Side-chain preferences of a minibinder against phosphatidylethanolamine-binding protein

A loop proline, with leucines nearby and a glutamate beside it, marks the site examined here on phosphatidylethanolamine-binding protein. An 88-residue minibinder faced this mixed hydrophobic and acidic surface, mainly with its strands. Structures and outcomes alike were computed by a predictive model, with nothing measured in a laboratory.

Target sequence: MEPIIVKSMSFDEGEPIPVDYTCDGMDISPEIVWDNVPEETKSFVLIMEDPDAPMGVFTHWVVYDIPSSLRLLPENFPKVPQIDGIKQGINDFGRIGYGGPCPPRGSTHRYVFNVYAISVVSLELPTGATKKIVEERMEGKILSKGKLTGIYGR

Starting binder sequence: MVIFNMLVIRISKKDVAKEVEKLLKEFEGNAKIFKGSDFTVYRFKTPEQSAFVHVDLSDDDPEYVNVIVFEVSKKGGVIYKIKPRYKR

The predicted pose of the binder on its target:
């Protein structure tokens, strides 16, 4: 299966994430766009994480039940449990929705936006699920996956 | 306060092309385009709001397309309006 193509209109693969999407700026989500989606896709999951965090992979954003008709999450997606059928989980800051890059001073980390094409309309999870719970519910339901990696250092 | 709106409309290809062309000219320098395999996304941004126009080109209809408009605003400002000219 070919991977999903994941892009942003604000930064390219391997490039710095603009400051407004980080804790040093407005801490709002960037727009994320995806393409090359399997025809049978019924929903998407987006998970943003920092694999370079000192205490293990740090989860920045968990989004699930994204309708199969969508190819984008817009900039500054609301930090609410649910909107228009789209559900958000709790990130590793303990908050619903997006939490931007905030690496230790003097370090540069990678921030990976993963997008998964899912074979079911809904994972049937309540809002506020953790990444772990979402990943467990996705098992056996992932049709394809893609990612976009940005970097940020402070 | 952030106000989020998502609007789904079915509109003629001619009408969406005209409205997008007007918006691209109006927002010159502050508009971006992403061309996907079977969709196009237009981003129109001001200091007070951003709007994304997603034109779904996967439909085989010769005259009409589905358009999804996302609008995010700090003040509940004016939503970018692609006026529907459509069949029902």
């Amino acid at each position: 299966m070919e991977p999903i193509i994941v892009k942003s209109m604000s930064f390219d693969e391997g490039e710095p994430i603009p400051v407004d999407y980080t804790c040093d700026g407005m801490d709002i989500s960037p727009e994320i766009v995806w393409d090359n989606v399997p025809e049978e896709t019924k929903s998407f999951v987006l998970i943003m994480e920092d694999p370079d965090a000192p205490m293990g992979v740090f989860t920045h954003w968990v989004v699930y039940d994204i309708p199969s008709s969508l190819r984008l999450l817009p900039e500054n997606f609301p930090k609410v449990p649910q909107i228009d059928g789209i559900k958000q989980g709790i990130n590793d800051f303990g908050r619903i929705g997006y939490g931007g890059p905030c690496p230790p001073r003097g370090s540069t980390h990678r921030y990976v936006f993963n997008v998964y094409a899912i074979s079911v309309v809904s994972l049937e999870l309540p809002t506020g699920a953790t990444k772990k719970i979402v990943e467990e519910r996705m098992e056996g339901k992932i049709l394809s996956k893609g990612k976009l990696t940005g970097i940020y250092g402070r | 306060m952030v106000i989020f709106n998502m609007l789904v409309i079915r509109i003629s290809k001619k009408d969406v092309a005209k409205e997008v062309e007007k918006l691209l000219k109006e927002f010159e320098g502050n508009a971006k385009i992403f061309k996907g395999s079977d969709f196009t996304v237009y981003r129109f941004k001001t200091p007070e709001q951003s709007a994304f126009v997603h034109v779904d080109l996967s439909d085989d209809d010769p005259e009409y397309v589905n358009v999804i408009v996302f609008e995010v605003s700090k003040k509940g400002g004016v939503i970018y309006k692609i006026k529907p000219r459509y069949k029902r």

All mutations were in the binder, and target residues are identified as such. Each candidate was built on and compared with the reference, meaning the best design up to that point.

1. With G36->H, predicted affinity fell sharply. The loop glycine had only grazed target D35, and the mutant could not be placed reliably on the target. Glycine may have allowed a backbone shape unfavorable for histidine, but there were no dependable contacts to confirm this.

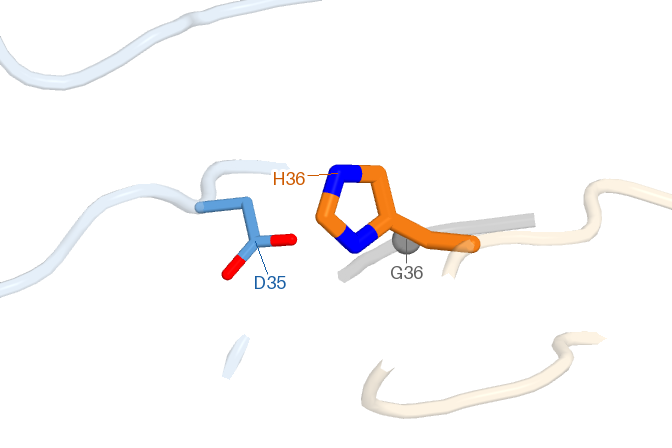
G36->H beside target D35, with the old side chain gray, the new one orange and the target's residues blue. These views use one predicted model apiece and draw its polar contacts as dashes; a bond that most other predictions lack is treated as absent in the text.

2. V2->L left predicted affinity essentially unchanged. Either side chain at this loop position merely brushed target N76, so the extra carbon apparently found nothing to cover. Valine was retained.

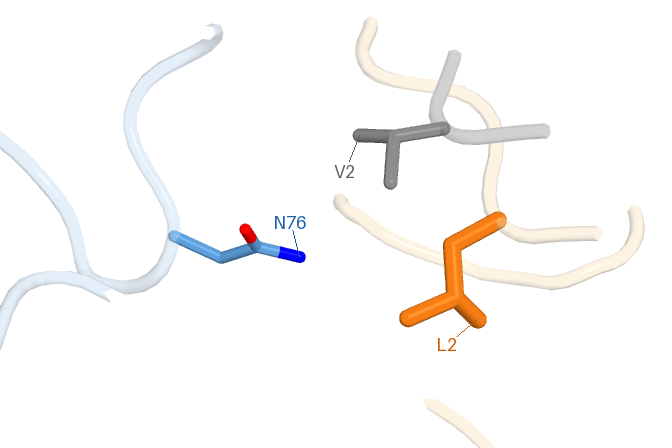
V2->L near target N76.

3. F34->D was expected to reduce affinity. On strand 2, the phenylalanine had rested against target K7, M9 and V33, whereas aspartate scarcely reached M9. Binder K32 and F52 lost contacts too. New ones formed elsewhere, but seemingly could not repay the loss of a ring from a largely nonpolar patch.

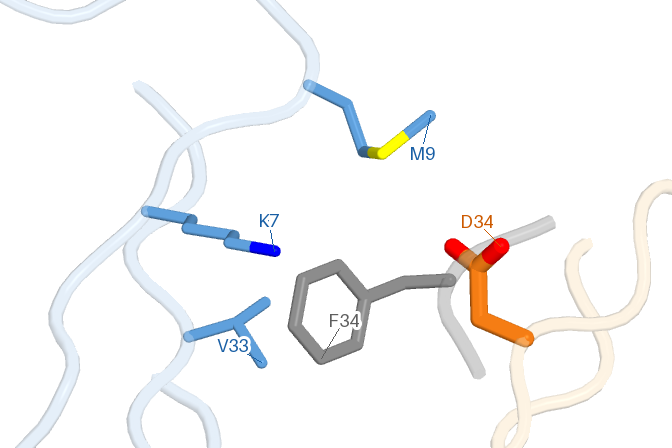
F34->D with target K7, M9 and V33.

4. V8->K was expected to enhance affinity. The strand 1 valine had made no lasting contact, while the longer, positively charged lysine formed a salt bridge with target D84, a plausible source of the gain. Binder H54 also acquired a hydrogen bond to the backbone of target R71, although binder F4 left target F77. This candidate became the reference.

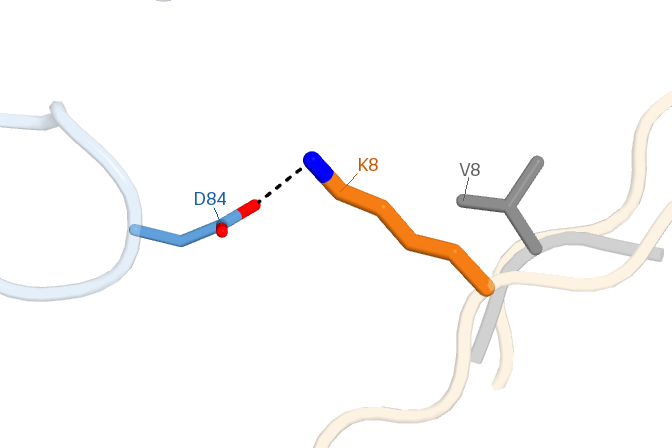
V8->K and target D84.

5. With I33->S/F39->Y/F52->G, the modelled interaction became much weaker. Position 33 remained marginal, and Y39 gave up target V33 while gaining a hydrogen bond to the backbone of target W34. Glycine removed the strand 4 ring that had covered target E31, L72, P74 and E75, and binder K8 lost its salt bridge. The missing ring was a likely cause, though not an isolated one.

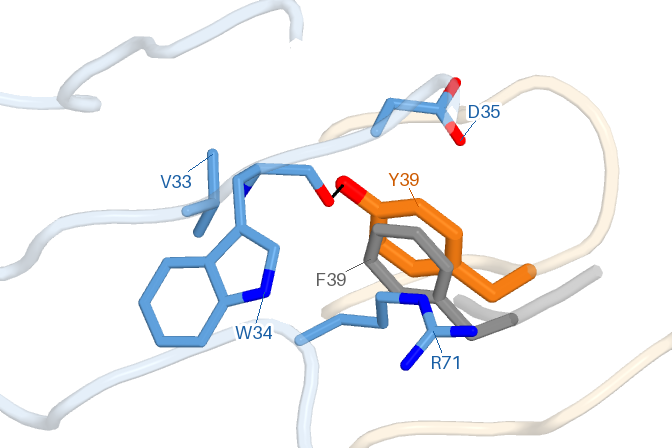
F39->Y among target V33, W34, D35 and R71.

6. Predicted affinity fell with V2->T/F4->W/K32->L. T2 stayed at the fringe of the site. On strand 1, tryptophan kept target P78 and I83 but exchanged P74 for F77, while leucine could not supply the hydrogen bond from binder K32 to the backbone of target M9. Either change could have contributed.

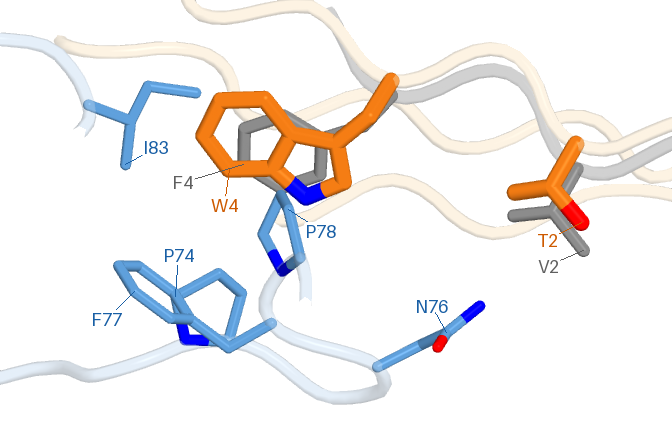
F4->W and V2->T with target P74, N76, F77, P78 and I83.

7. V41->W was expected to hurt binding. The strand 3 valine had touched target L72, and tryptophan extended to target M9, E31 and V33 as well. However, binder K32 and R43 lost their hydrogen bonds to the backbone of target M9, suggesting that the bulky ring crowded an already occupied part of the interface.

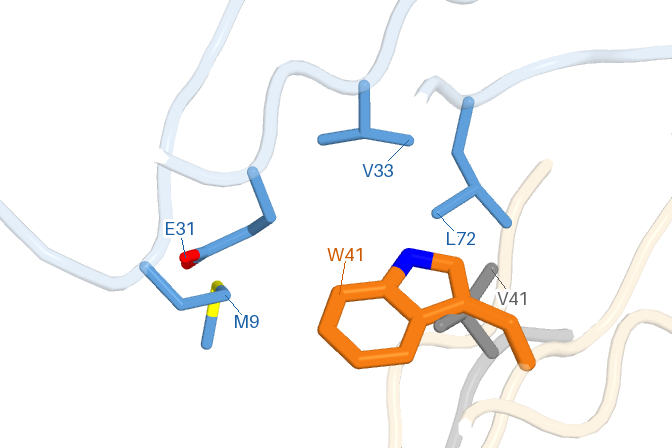
V41->W amid target M9, E31, V33 and L72.

8. F39->Y/V41->F/F52->L brought a large fall in predicted affinity. Y39 again bonded to the backbone of target W34, and F41 spread onto target M9 and V33, but L52 held only target L72. Binder K32 and F34 lost contacts with target M9, and the salt bridge of binder K8 disappeared. Added bulk at 41 and reduced coverage at 52 may both have mattered.

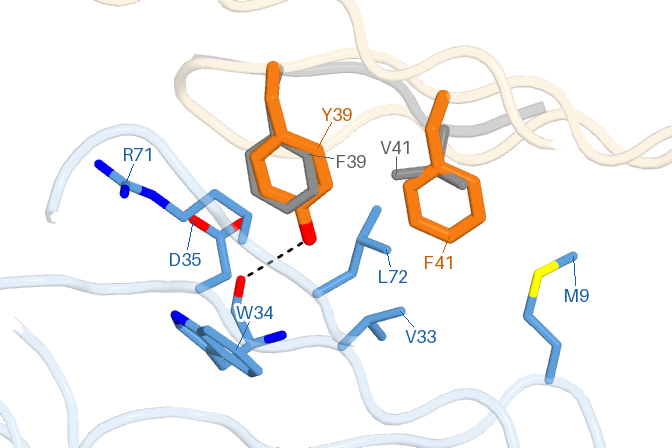
F39->Y and V41->F with target M9, V33, W34, D35, R71 and L72.

9. K8->A/Q49->I/F52->Y made no appreciable difference to predicted affinity. Alanine surrendered the salt bridge to target D84, and position 49 stayed out of contact. Tyrosine preserved the packing of F52 and added a hydrogen bond to target E31. A gain there may have offset the loss at position 8, but the effects were not separated, and the reference stood.

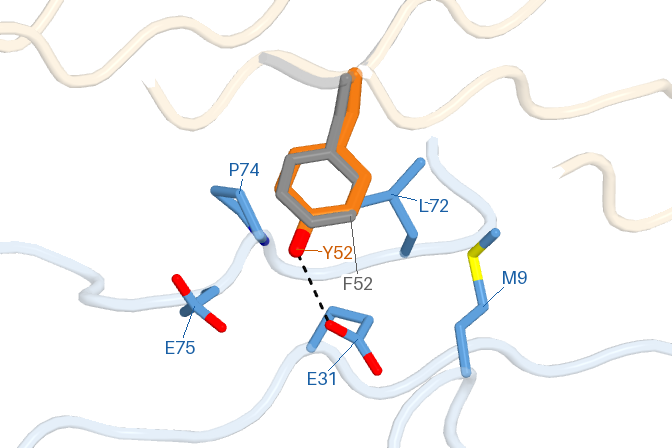
F52->Y with target M9, E31, L72, P74 and E75.

10. The modelled interaction weakened with F4->P. Packing against target P74, P78 and I83 vanished, as did the salt bridge of binder K8. Proline lacks both the reach of phenylalanine and a backbone amide hydrogen, so it may also have distorted strand 1.

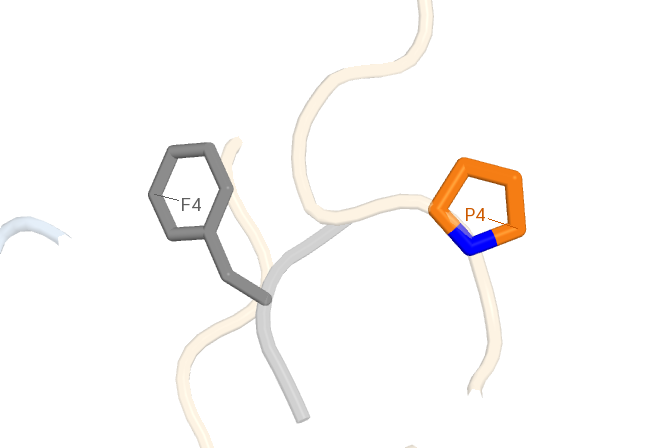
F4->P, with the old binder laid onto the new pose and no target residue near enough to draw.

11. After R43->A, predicted affinity stayed about level. The strand 3 arginine had paired with target E31 and bonded to the backbone of target M9, whereas alanine kept only the packing against M9. Binder K45 took up a salt bridge with target E31, which perhaps compensated. The mutation was not carried forward.

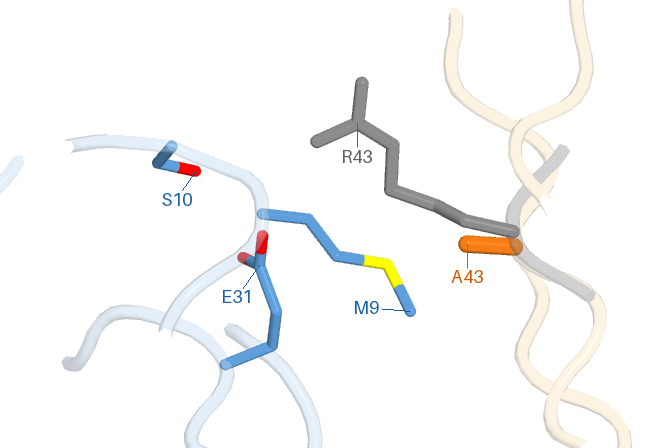
R43->A near target M9, S10 and E31.

12. H54->F was expected to reduce affinity. On strand 4, histidine had lain along target L70, R71 and L72 and hydrogen-bonded to the R71 backbone. Phenylalanine, whose ring has no polar atoms, retained only packing against target R71, and binder K8 lost its salt bridge. The position appeared to suit a ring capable of hydrogen bonding.

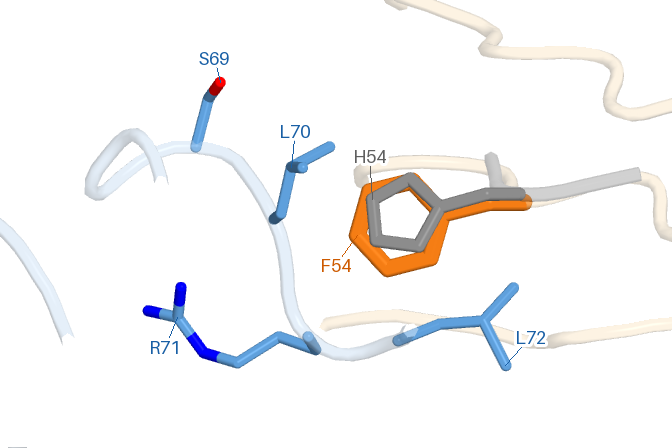
H54->F alongside target S69, L70, R71 and L72.

13. Predicted affinity fell steeply with R43->L/F52->K/H54->S. L43 kept only target M9, K52 lost target L72 and E75, and S54 hardly reached the target. The salt bridge of binder K8 was again absent. Since alanine had been tolerated at 43, removal of the strand 4 rings was the likelier explanation.

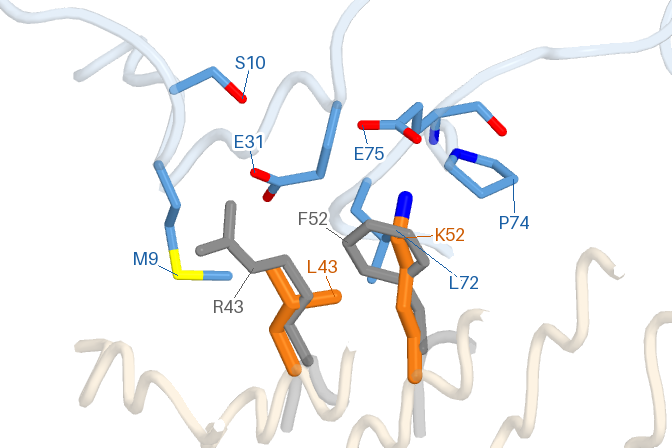
F52->K and R43->L with target M9, S10, E31, L72, P74 and E75.

14. Predicted affinity rose with V72->S. Both residues, on strand 5, only skimmed target E75 and N76, so the contacts did not explain the result. A small hydroxyl side chain may simply have suited this polar edge. The candidate became the reference, now carrying K8 and S72.

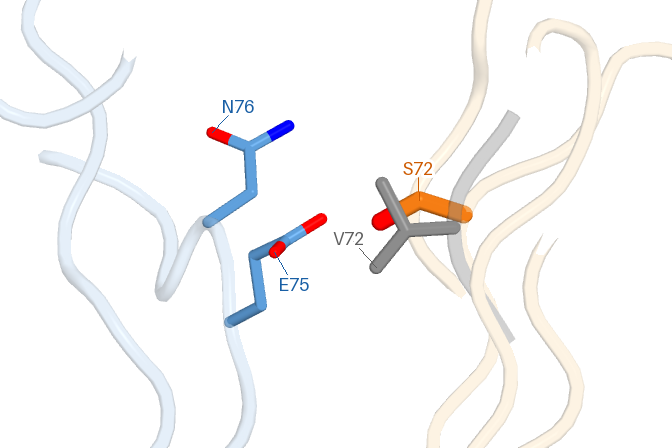
V72->S beside target E75 and N76.

15. S50->V left the modelled interaction about as strong as before. The strand 4 serine had hydrogen-bonded to target E75, which valine only grazed, and binder K45 stopped packing against that glutamate. The bond was apparently worth little, perhaps because water could replace it. The reference was unchanged.

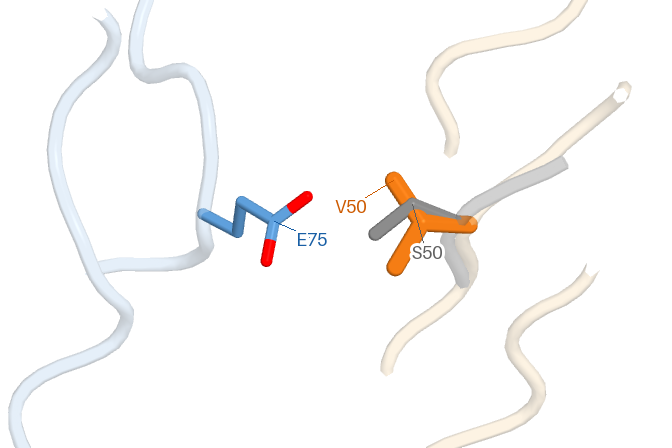
S50->V and target E75.

16. F4->L/V41->M/D56->N was expected to hurt binding severely. Leucine, like tryptophan earlier, traded target P74 for F77. Position 41 switched from target L72 to M9, and position 56 lost its faint touch on target S69. Binder K8, K45 and H54 also shed contacts, so no single mutation could be blamed.

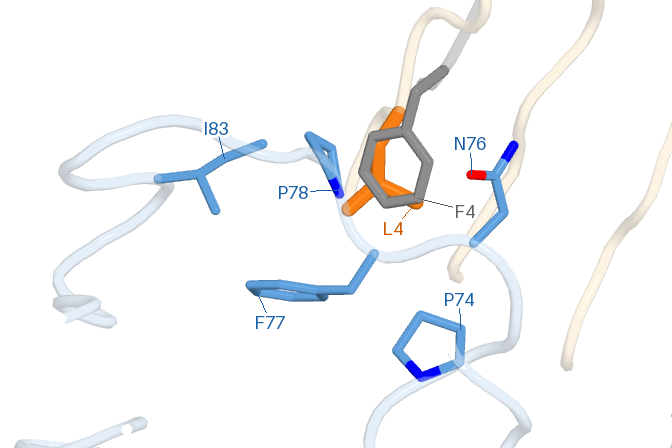
F4->L with target P74, N76, F77, P78 and I83.

17. With S50->V/K83->F/P84->K, the modelled interaction became stronger. V50 now packed against target E75 in place of the serine's hydrogen bond, while binder positions 83 and 84, in helix 2, had no persistent target contact before or after. Because S50->V alone had been neutral, the helix mutations probably contributed indirectly, though the contacts did not show how. All three passed into the reference.

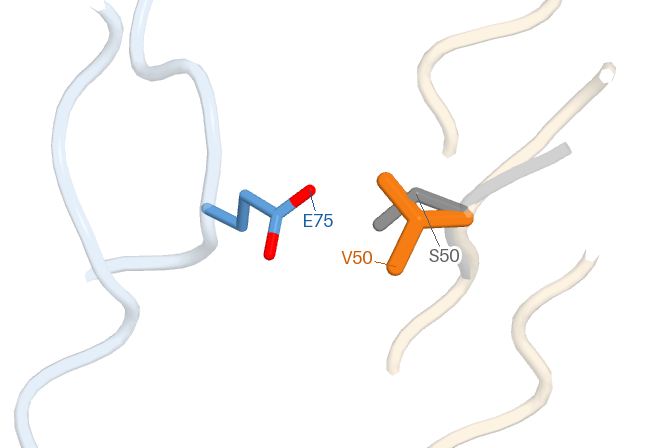
S50->V next to target E75.

18. Predicted affinity fell with F4->I. Isoleucine held target P78 but lost P74 and I83, and binder V50 no longer packed against target E75. Hydrophobicity alone seemed insufficient, as the shorter, branched side chain did not span the patch that phenylalanine had covered.

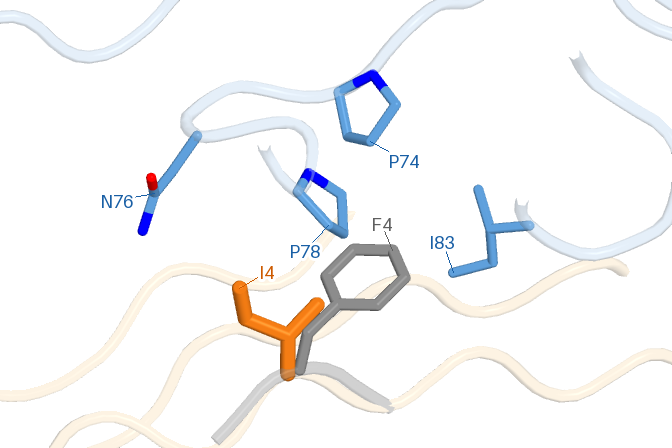
F4->I with target P74, N76, P78 and I83.

The best design overall was candidate 17, which carried V8->K/S50->V/V72->S/K83->F/P84->K relative to the start. Its predicted affinity was far higher than that of the starting binder, and its interface was modelled with confidence.

Final binder sequence: MVIFNMLKIRISKKDVAKEVEKLLKEFEGNAKIFKGSDFTVYRFKTPEQVAFVHVDLSDDDPEYVNVIVFESSKKGGVIYKIFKRYKR

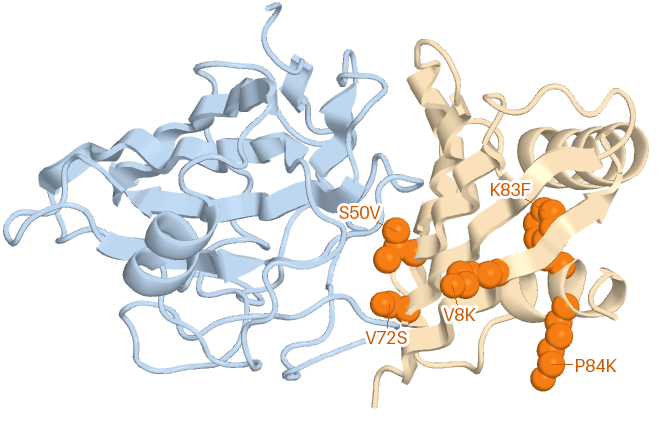
The final complex, with the target pale blue, the binder pale orange and the side chains that differ from the start as orange spheres.

Taken together, the predictions favored an aromatic binding face with polar partners around it. Binder F4 covered target P74, P78 and I83, binder F34 and F39 shared the region around target V33, and binder F52 and F70 met over target L72 and P74. Tyrosine appeared acceptable at 52, although it was tried only in combination. Around these rings, the preferred residues were lysine at 8 to pair with target D84, histidine at 54 to bond with the backbone of target R71, compact valine at 41, glycine at 36 and serine at 72. Binder positions 2, 43 and 50 were more forgiving, and binder F83 and K84 were favored only as a set with V50.

The predictions argued against an acidic residue at 34, added bulk at 41, histidine at 36 and phenylalanine at 54. Every candidate lacking a ring at 52 fared much worse, though each carried other mutations, and every replacement of binder F4 lost target P74 and came with lower predicted affinity.